# Notebook: an antibody Fv against a LuxR-type regulator

The problem at this site is a mixed surface. Acidic and basic side chains stand close to small and greasy ones, and much of the contact area is loop with exposed backbone. A binder has to pair charges, cover apolar patches and satisfy backbone polar groups all at once. The target was a LuxR C-terminal-related transcriptional regulator from Actinomycetes, possibly one domain of it. The binder was an antibody Fv, with a heavy chain (H:) and a light chain (L:).

All structures and binding outcomes here were computed; none was measured.

Target sequence: MTGSPTAPVRAAVSAHVTRLSGVRGRVLELIASGRSSKEICRELFLSRTALDYHVMSLRGALRASNRASIVARAYHEGLLVVGVWPPELTAA

Starting binder: VH: QVQLVQSGGGVVQPGRSLKLSCLASGYDFDYSHLNWVKQRPGRGLEWIGRIRFLNGNTHYNQDFKDRFTISRDKSKNTLYLQMNSLRPEDTAVYYCARRYRSGLADWGQGTLVTVSS VL: DIQMTQSPSTLSASVGDRVTITCKASENVYYYLSWYQQKPGKAPKLLIYGASDLHTGVPSRFSGSGSGTDFTLTISSLQPDDFATYYCGQLIGTLLTFGQGTKVEVK

A model of the two together, with the target as the first chain:
């Protein structure tokens, strides 16, 4: 096999990862647990517009195109603890 | 500025107990994983365990699981290590440390525990 | 339990040398590897996380590489401040295992 993931792709994602504390961090955990938008809004007392803002921010920070890739990249970047259920952030 | 300030060490006799403290400040530690690390004189680093500050969930190195308990008090922003049935090989410097990604980025200054008769 | 083995245990070097320290994991730890520097009487200091990501404030002469089971810390041009003991650590999931350490000392 000619290689691991290229350094430019990984470096760029790492450089753009923002602080994931507070509500945005909780949104990430709930997305990773499989909660729907409706469920997340109810649990966190968010409007759909507020949730969409946080999701868009996560997509930007993780260079992710959808919720599945948000979760995959969060694990790749070490932002979620492997092997723990429900999902937990590693640090803010 | 993240700070971890440790206290509670000292000289104790074998078989006794001791509780170490680690006061955390300068950060919102709710989602933090706080760890305890042991280092015997002239030896390497040995992980004891971790606690998630938000919910108190713990994970331990099996070598310490039976005698050591990690806890925290959110109202005091303080992490604890309860050490029971102390033995001479528990003589060491004990560090608290905060996880960042795949590493421990913030460390306390260390607390010396000496177990001798 | 995942075991971490460092090589060498001790290394004599001069200022200006390129220093390479290796760390081998007993099983796949992907990128969940970190490097630490420790001086006598001081707490360890994080140098590298994610196998190759330089922690804030760490000089660029430090670099990390590798994935899976084989990892390397490189100091491109050793400085007087770099004489210390170095540890690798894997942190996949919640369990942390350190290597036994590598002492870098004056030749």
């Amino acid at each position: 096999m000619t290689g691991s993931p290229t350094a430019p792709v990984r470096a760029a994602v790492s450089a753009h990862v923002t602080r994931l504390s507070g509500v945005r961090g909780r949104v990430l955990e709930l997305i990773a647990s499989g909660r729907s938008s409706k469920e997340i809004c109810r649990e966190l007392f968010l409007s759909r517009t507020a949730l969409d803002y946080h999701v868009m921010s996560l997509r930007g920070a993780l260079r992710a195109s959808n919720r599945a890739s948000i979760v995959a990249r969060a694990y790749h970047e070490g932002l979620l603890v492997v092997g723990v259920w429900p999902p937990e952030l590693t640090a803010a | 500025q993240v700070q971890l300030v440790q206290s509670g060490g000292g000289v104790v006799q074998p078989g006794r107990s001791l509780k170490l403290s680690c006061l955390a400040s300068g950060y919102d530690f709710d989602y933090s994983h706080l760890n305890w690390v042991k280092q015997r004189p002239g030896r390497g680093l040995e992980w004891i365990g971790r606690i998630r500050f938000l919910n108190g969930n713990t994970h331990y190195n099996q070598d310490f699981k039976d005698r050591f308990t990690i806890s925290r008090d959110k109202s005091k922003n303080t992490l604890y290590l309860q050490m029971n049935s102390l033995r001479p090989e528990d003589t060491a410097v004990y560090y608290c440390a905060r996880r960042y990604r795949s590493g421990l980025a913030d460390w306390g200054q260390g607390t010396l525990v000496t177990v001798s008769s | 339990d995942i075991q971490m083995t460092q090589s060498p245990s001790t290394l004599s070097a001069s200022v200006g040398d390129r220093v390479t320290i290796t760390c081998k994991a007993s099983e796949n730890v992907y990128y969940y590897l970190s490097w630490y520097q420790q001086k006598p009487g001081k707490a360890p200091k994080l140098l590298i996380y994610g196998a190759s990501d330089l922690h804030t404030g760490v000089p660029s002469r430090f670099s990390g590489s590798g994935s899976g089971t084989d990892f390397t810390l490189t100091i491109s041009s050793l400085q007087p401040d770099d004489f210390a003991t170095y540890y690798c650590g894997q942190l996949i999931g919640t369990l942390l295992t350190f290597g036994q350490g590598t002492k870098v000392e004056v030749k």

Residues are numbered sequentially along each chain, not by an antibody scheme. In the starting model, H:Arg50 and H:Arg52 paired with target Glu88 and Glu29, while H:Arg101 paired with target Glu77. H:Tyr27, H:Tyr31 and H:His33 met the target's C-terminal stretch. On the light chain, L:Asp53 paired with target Arg10, and L:Tyr31 and L:Tyr32 covered the region around target His76 and Val82. Each mutant below was made from the running best at that point.

## 1. Mutant H:R52D

For this binder, H:R52D was predicted to hinder binding, so the start remained the running best. H:Arg52, in CDR-H2, had formed a salt bridge with target Glu29 and lain against target Glu88. The modelled mutant gave no reliable placement for Asp52. The likely reason is charge: an acidic side chain replaced a basic one beside two acidic target residues.

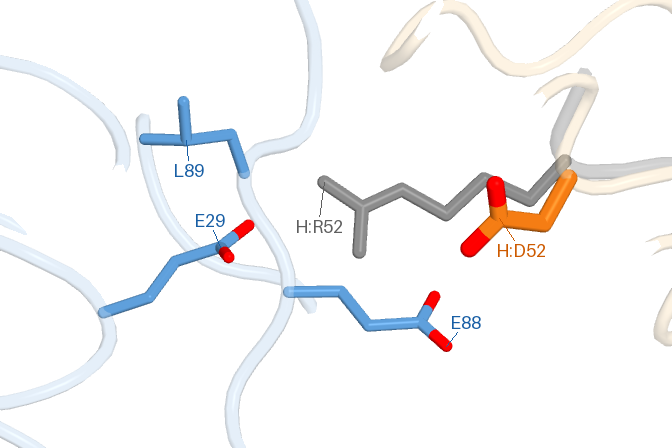
H:R52D laid onto the earlier design's pose, with the old side chain gray, the new one orange and target residues Glu29, Glu88 and Leu89 blue. Throughout, dashed lines are the polar contacts of just the one model drawn; the description keeps to bonds found in a majority of the models.

## 2. Mutant H:H33L

The predicted effect of H:H33L was stronger binding, and the change was carried forward. H:His33, in CDR-H1, had touched target Val81 and Thr90 and hydrogen-bonded to the backbone of Leu89. Leu33 gave up that bond and made only light contact with target Val81, Glu88 and Leu89. Elsewhere, H:Arg98 gained a hydrogen bond to the backbone of target Ala92 and H:Tyr100 a contact with Ala91, while H:Arg101 lost its salt bridge with Glu77. An apolar side chain may suit this greasy spot better, but the wider rearrangement could matter as much.

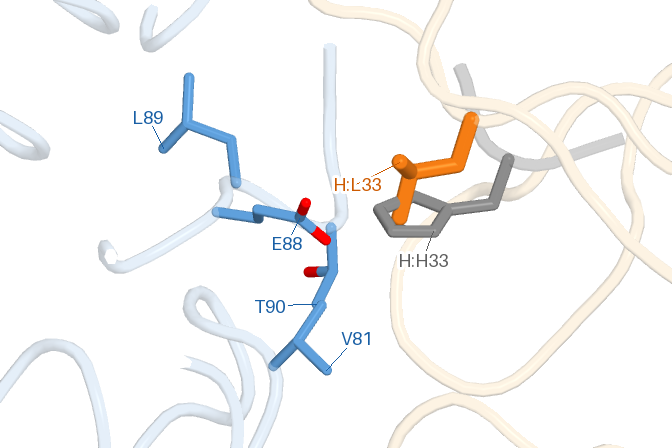
H:H33L, with target residues Val81, Glu88, Leu89 and Thr90.

## 3. Mutant H:R52N

The H:R52N variant was predicted to be a weaker binder than the running best, and was dropped. H:Arg52 still bridged to target Glu29 and lay along Glu88, though it now also sat near target Arg26, a like charge. Asn52 had no dependable modelled position. Asn is neutral and shorter, so it probably could not replace the pairing with Glu29, even if it eased the crowding of positive charge.

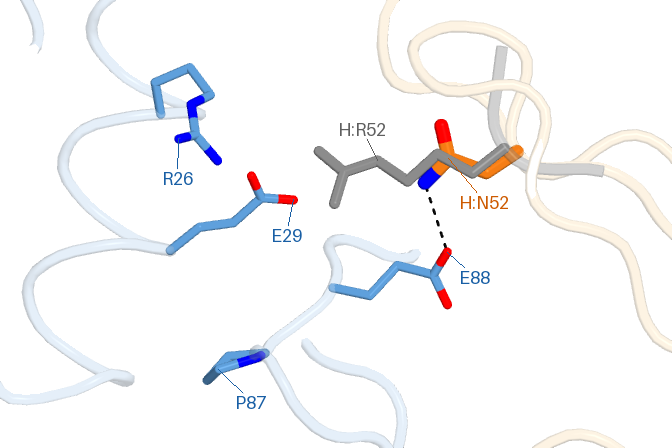
H:R52N, with target residues Arg26, Glu29, Pro87 and Glu88.

## 4. Mutant H:R101T

Relative to the running best, H:R101T was predicted to disfavor complex formation strongly, and it was not kept. In the running best, H:Arg101 of CDR-H3 hydrogen-bonded to target Ser14, covered target Leu79 and Ala91, and shared a backbone-to-backbone hydrogen bond with Thr90. The model could not place Thr101 with confidence. Thr is much smaller, which probably left it unable to cover the same surface.

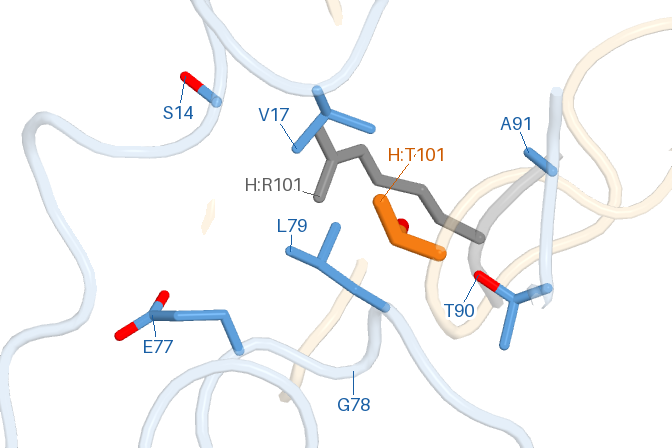
H:R101T, with target residues Ser14, Val17, Glu77, Gly78, Leu79, Thr90 and Ala91.

## 5. Mutant H:R101Y

For this binder, H:R101Y was predicted to help binding, and it joined H:H33L in the running best. The hydrogen bond from H:Arg101 to target Ser14 disappeared. Tyr101 kept the contacts with target Leu79 and Ala91 and the backbone pairing with Thr90, and added Val17. There was a cost on the light chain, where L:Tyr32 and L:Ile92 lost their contacts with target Val82. A broad aromatic side chain probably suits this largely apolar patch better than a charged one.

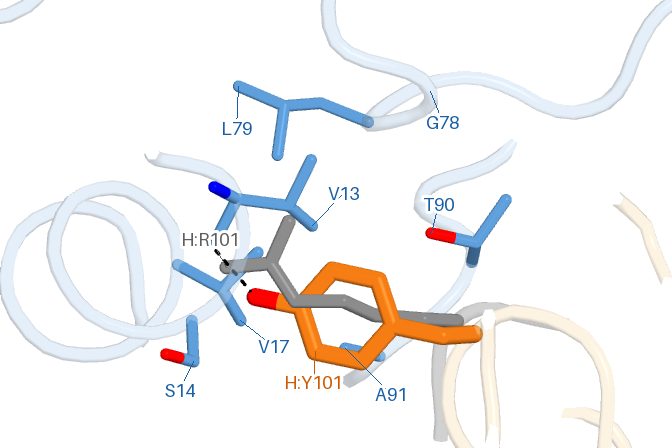
H:R101Y, with target residues Val13, Ser14, Val17, Gly78, Leu79, Thr90 and Ala91.

## 6. Mutant L:Y31E

The predicted effect of L:Y31E was much weaker binding, and the running best stood. L:Tyr31, in CDR-L1, had lain against target Arg10 and hydrogen-bonded to the backbone of Gly78. Neither contact could be traced in the mutant, whose interface was not confidently modelled. Glu could in principle attract Arg10, but it has no aromatic ring, and that loss probably cost more.

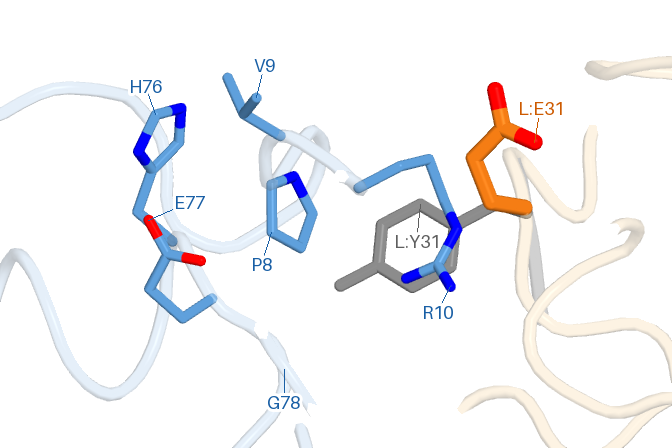
L:Y31E laid onto the earlier design's pose, with target residues Pro8, Val9, Arg10, His76, Glu77 and Gly78.

## 7. Mutant H:R50Y

The H:R50Y variant was predicted to be a weaker binder than the running best, and was set aside. H:Arg50, in CDR-H2, had made a salt bridge with target Glu88. Tyr50 still reached Glu88, but through a hydrogen bond alone. Exchanging a full charge pair for a neutral polar contact is the likely reason for the loss.

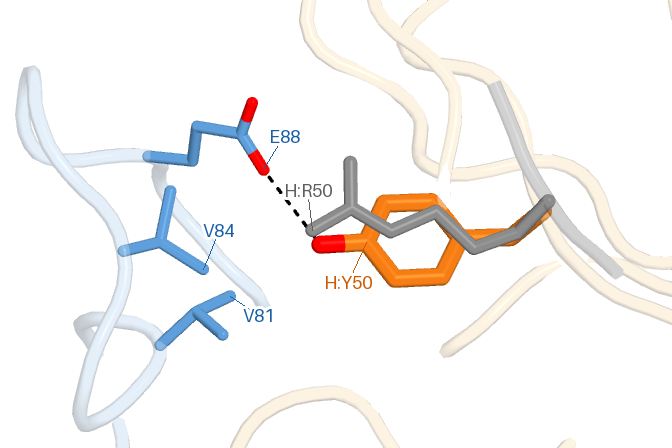
H:R50Y, with target residues Val81, Val84 and Glu88.

## 8. Mutant H:L33F

Relative to the running best, H:L33F was predicted to disfavor complex formation by a large margin, so Leu33 stayed. That side chain only grazed target Val81, Glu88, Leu89 and Ala92. Phe33 is apolar too, yet its interface could not be modelled with confidence. Its greater bulk may be more than this position tolerates.

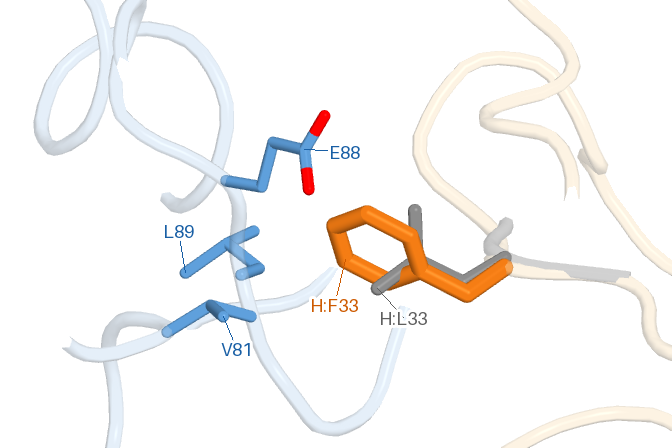
H:L33F laid onto the earlier design's pose, with target residues Val81, Glu88 and Leu89.

## 9. Mutant H:R98F

For this binder, H:R98F was predicted to hinder binding severely, and it was not carried forward. The side chain of H:Arg98, in CDR-H3, had hydrogen-bonded to the backbone of target Ala92. Phe98 cannot form that side-chain bond, and no trustworthy pose emerged for it. Loss of the polar contact probably accounts for at least part of the drop.

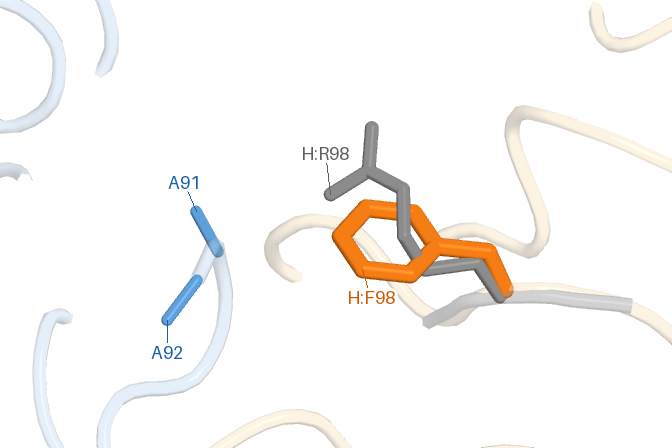
H:R98F laid onto the earlier design's pose, with target residues Ala91 and Ala92.

## 10. Mutant H:N55F

The predicted effect of H:N55F was much weaker binding, and the running best was unchanged. H:Asn55, in CDR-H2, had no lasting contact with the target, and the mutant offered no reliable new one. The contacts therefore do not explain the result. They show only that a position without a visible role was still sensitive to a large aromatic side chain.

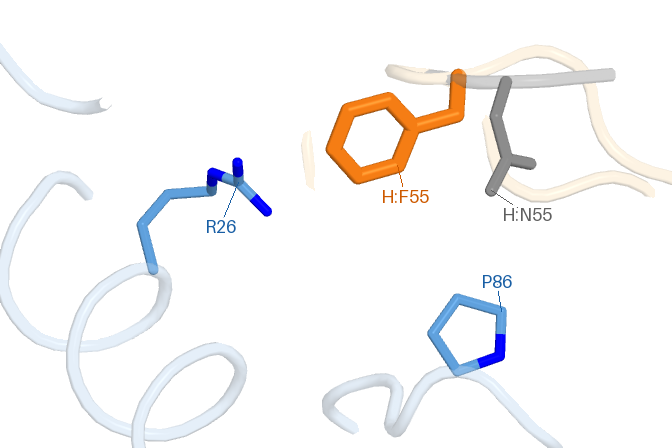
H:N55F, with target residues Arg26 and Pro86.

## 11. Mutant H:Y27F

The H:Y27F variant was predicted to be a far weaker binder than the running best, and Tyr27 was retained. This CDR-H1 residue lay against target Ala92. The change removes only a hydroxyl group, yet the model lost a confident placement. In the starting model Tyr27 had also hydrogen-bonded to the backbone of Ala92, but that bond was absent from the running best, so the size of the drop remains unexplained.

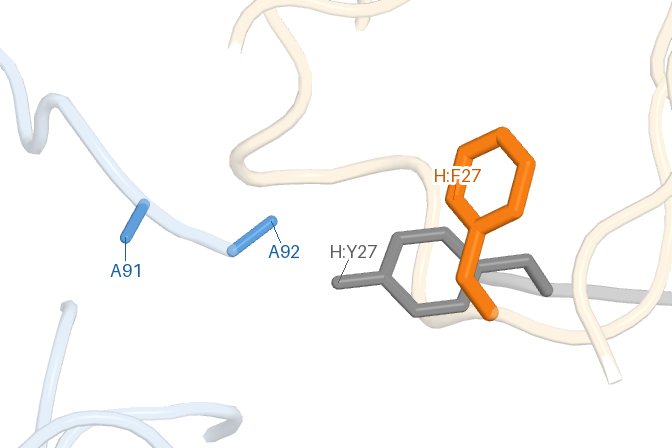
H:Y27F, with target residues Ala91 and Ala92.

## 12. Mutant H:Y31L

Relative to the running best, H:Y31L was predicted to favor complex formation, and it was carried forward with H:H33L and H:R101Y. H:Tyr31, in CDR-H1, had rested against target Arg26. Leu31 kept that neighbor and added target Ser21 and Gly25. H:Leu54 also came into contact with Arg26, and H:Tyr101 with Gly78. A smaller, flexible apolar side chain may fit this surface more closely than an aromatic ring.

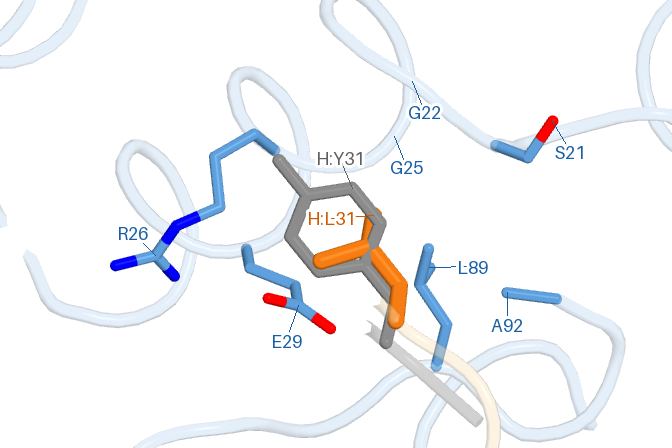
H:Y31L, with target residues Ser21, Gly22, Gly25, Arg26, Glu29, Leu89 and Ala92.

## 13. Mutant L:G93L

For this binder, L:G93L was predicted to hinder binding greatly, and Gly93 was kept. This CDR-L3 residue made only slight contact with target Val81 and Val82. Leu93 should be chemically at home beside two valines, but the mutant had no dependable pose. Gly has no side chain, so the added bulk was probably the difficulty.

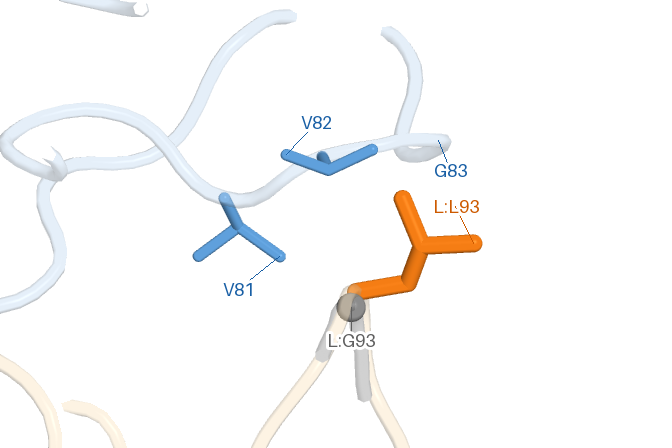
L:G93L laid onto the earlier design's pose, with target residues Val81, Val82 and Gly83.

## 14. Mutant H:Y100D

The predicted effect of H:Y100D was much weaker binding, and the change was dropped. H:Tyr100, in CDR-H3, had lain against target Ala91. Asp100 is small and charged, and its interface was not resolved with confidence. It probably could not replace the apolar contact that the aromatic ring had made.

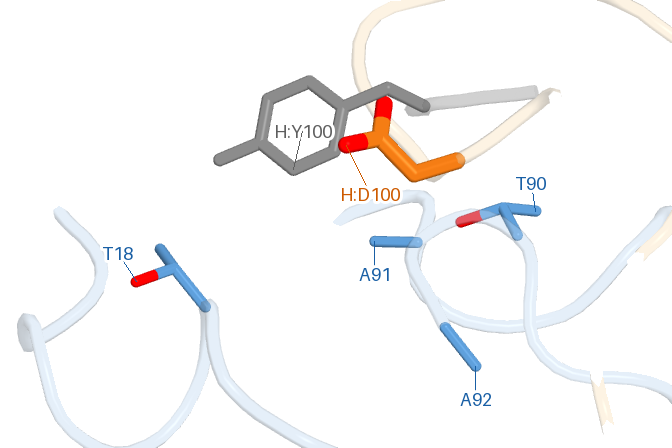
H:Y100D laid onto the earlier design's pose, with target residues Thr18, Thr90, Ala91 and Ala92.

## 15. Mutant H:R50N

The H:R50N variant was predicted to be a far weaker binder than the running best, so Arg50 remained. Its salt bridge with target Glu88 was again what stood to be lost. Asn50 had no reliable placement, whereas Tyr at this position had at least kept a hydrogen bond to Glu88. Asn is neutral and short, which probably left Glu88 without a partner.

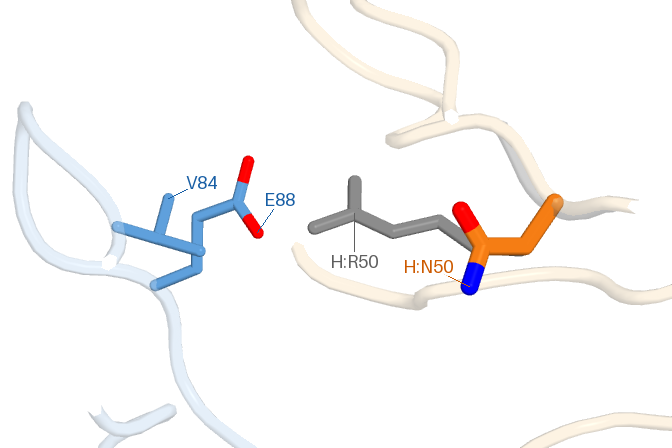
H:R50N laid onto the earlier design's pose, with target residues Val84 and Glu88.

## 16. Mutant L:Y31F

Relative to the running best, L:Y31F was predicted to leave complex formation about unaffected, and Tyr31 was kept. L:Tyr31 lay against target Arg10 and hydrogen-bonded to the backbone of His76 and Gly78. Phe31 lost both bonds but held its place against Arg10. With the failure of Glu here, this suggests that the ring matters more than the hydroxyl.

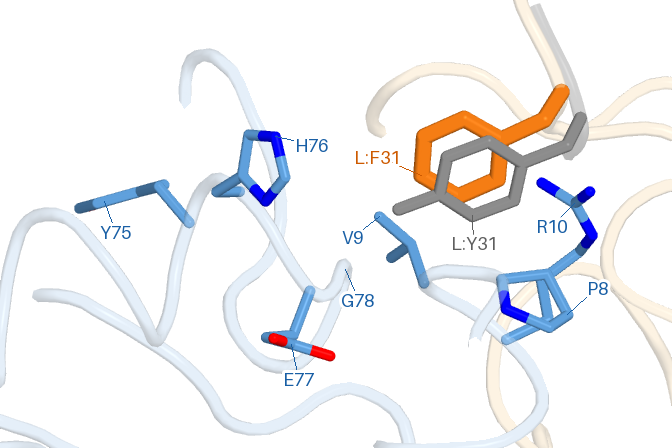
L:Y31F, with target residues Pro8, Val9, Arg10, Tyr75, His76, Glu77 and Gly78.

## 17. Mutant H:S32A

For this binder, H:S32A was predicted to hinder binding strongly, and the running best was left as it was. The side chain of H:Ser32, in CDR-H1, had hydrogen-bonded to the backbone of target Ala92. Ala32 has no hydroxyl and kept only a faint contact with Ala92. Loss of that bond is the likely reason.

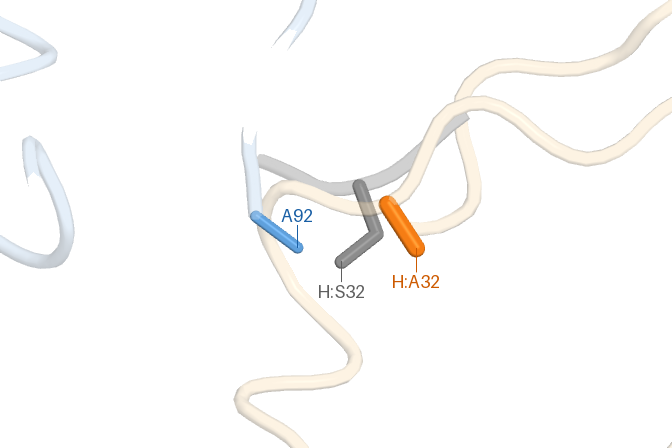
H:S32A, with target residue Ala92.

## The overall best

The best design was the start plus H:H33L/R101Y/Y31L. It was predicted to bind far better than the start, with an interface modelled at moderate confidence.

Final binder: VH: QVQLVQSGGGVVQPGRSLKLSCLASGYDFDLSLLNWVKQRPGRGLEWIGRIRFLNGNTHYNQDFKDRFTISRDKSKNTLYLQMNSLRPEDTAVYYCARRYYSGLADWGQGTLVTVSS VL: DIQMTQSPSTLSASVGDRVTITCKASENVYYYLSWYQQKPGKAPKLLIYGASDLHTGVPSRFSGSGSGTDFTLTISSLQPDDFATYYCGQLIGTLLTFGQGTKVEVK

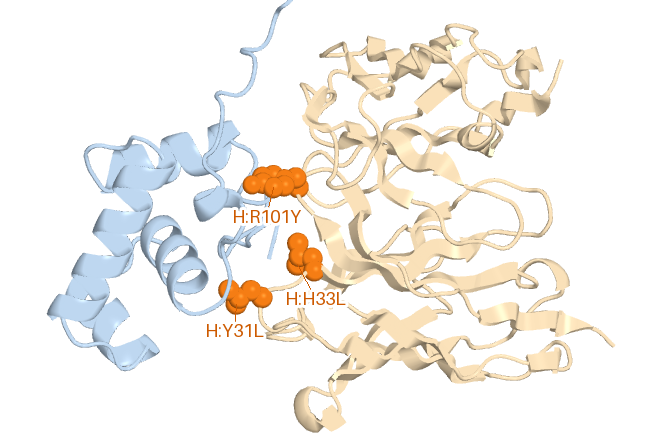
The whole final complex, with the target pale blue, the binder pale orange and the side chains that differ from the start shown as orange spheres.

## What this target wants from a binder

The predictions favor a heavy chain that carries most of the interface. In CDR-H2, they favor Arg at H:50 and H:52, facing target Glu88 and Glu29. Neutral replacements lost ground at both positions, as did an acidic one at H:52.

Around the target's C-terminal stretch, they favor side chains that can hydrogen-bond to the backbone of Ala92, namely Ser at H:32 and Arg at H:98. Tyr at H:27 was also preferred to Phe, for reasons the contacts leave open.

For the greasy patches, side-chain size seems to matter as much as polarity. Leu was favored over the original residue at H:31 and H:33, while Phe at H:33 appeared too large. In CDR-H3, Tyr was favored at H:101 over both Arg and Thr, and at H:100 over Asp. On the light chain, an aromatic residue at L:31 suits target Arg10, with or without the hydroxyl. L:Asp53 paired with the same arginine, though no change tested it.

The predictions advise against acidic side chains near Glu29 and Glu88, small ones at H:101, and added bulk at L:93 or H:55. Each change was tried alone, but contacts often shifted elsewhere too, so these preferences belong to this binding pose and may not carry over to another.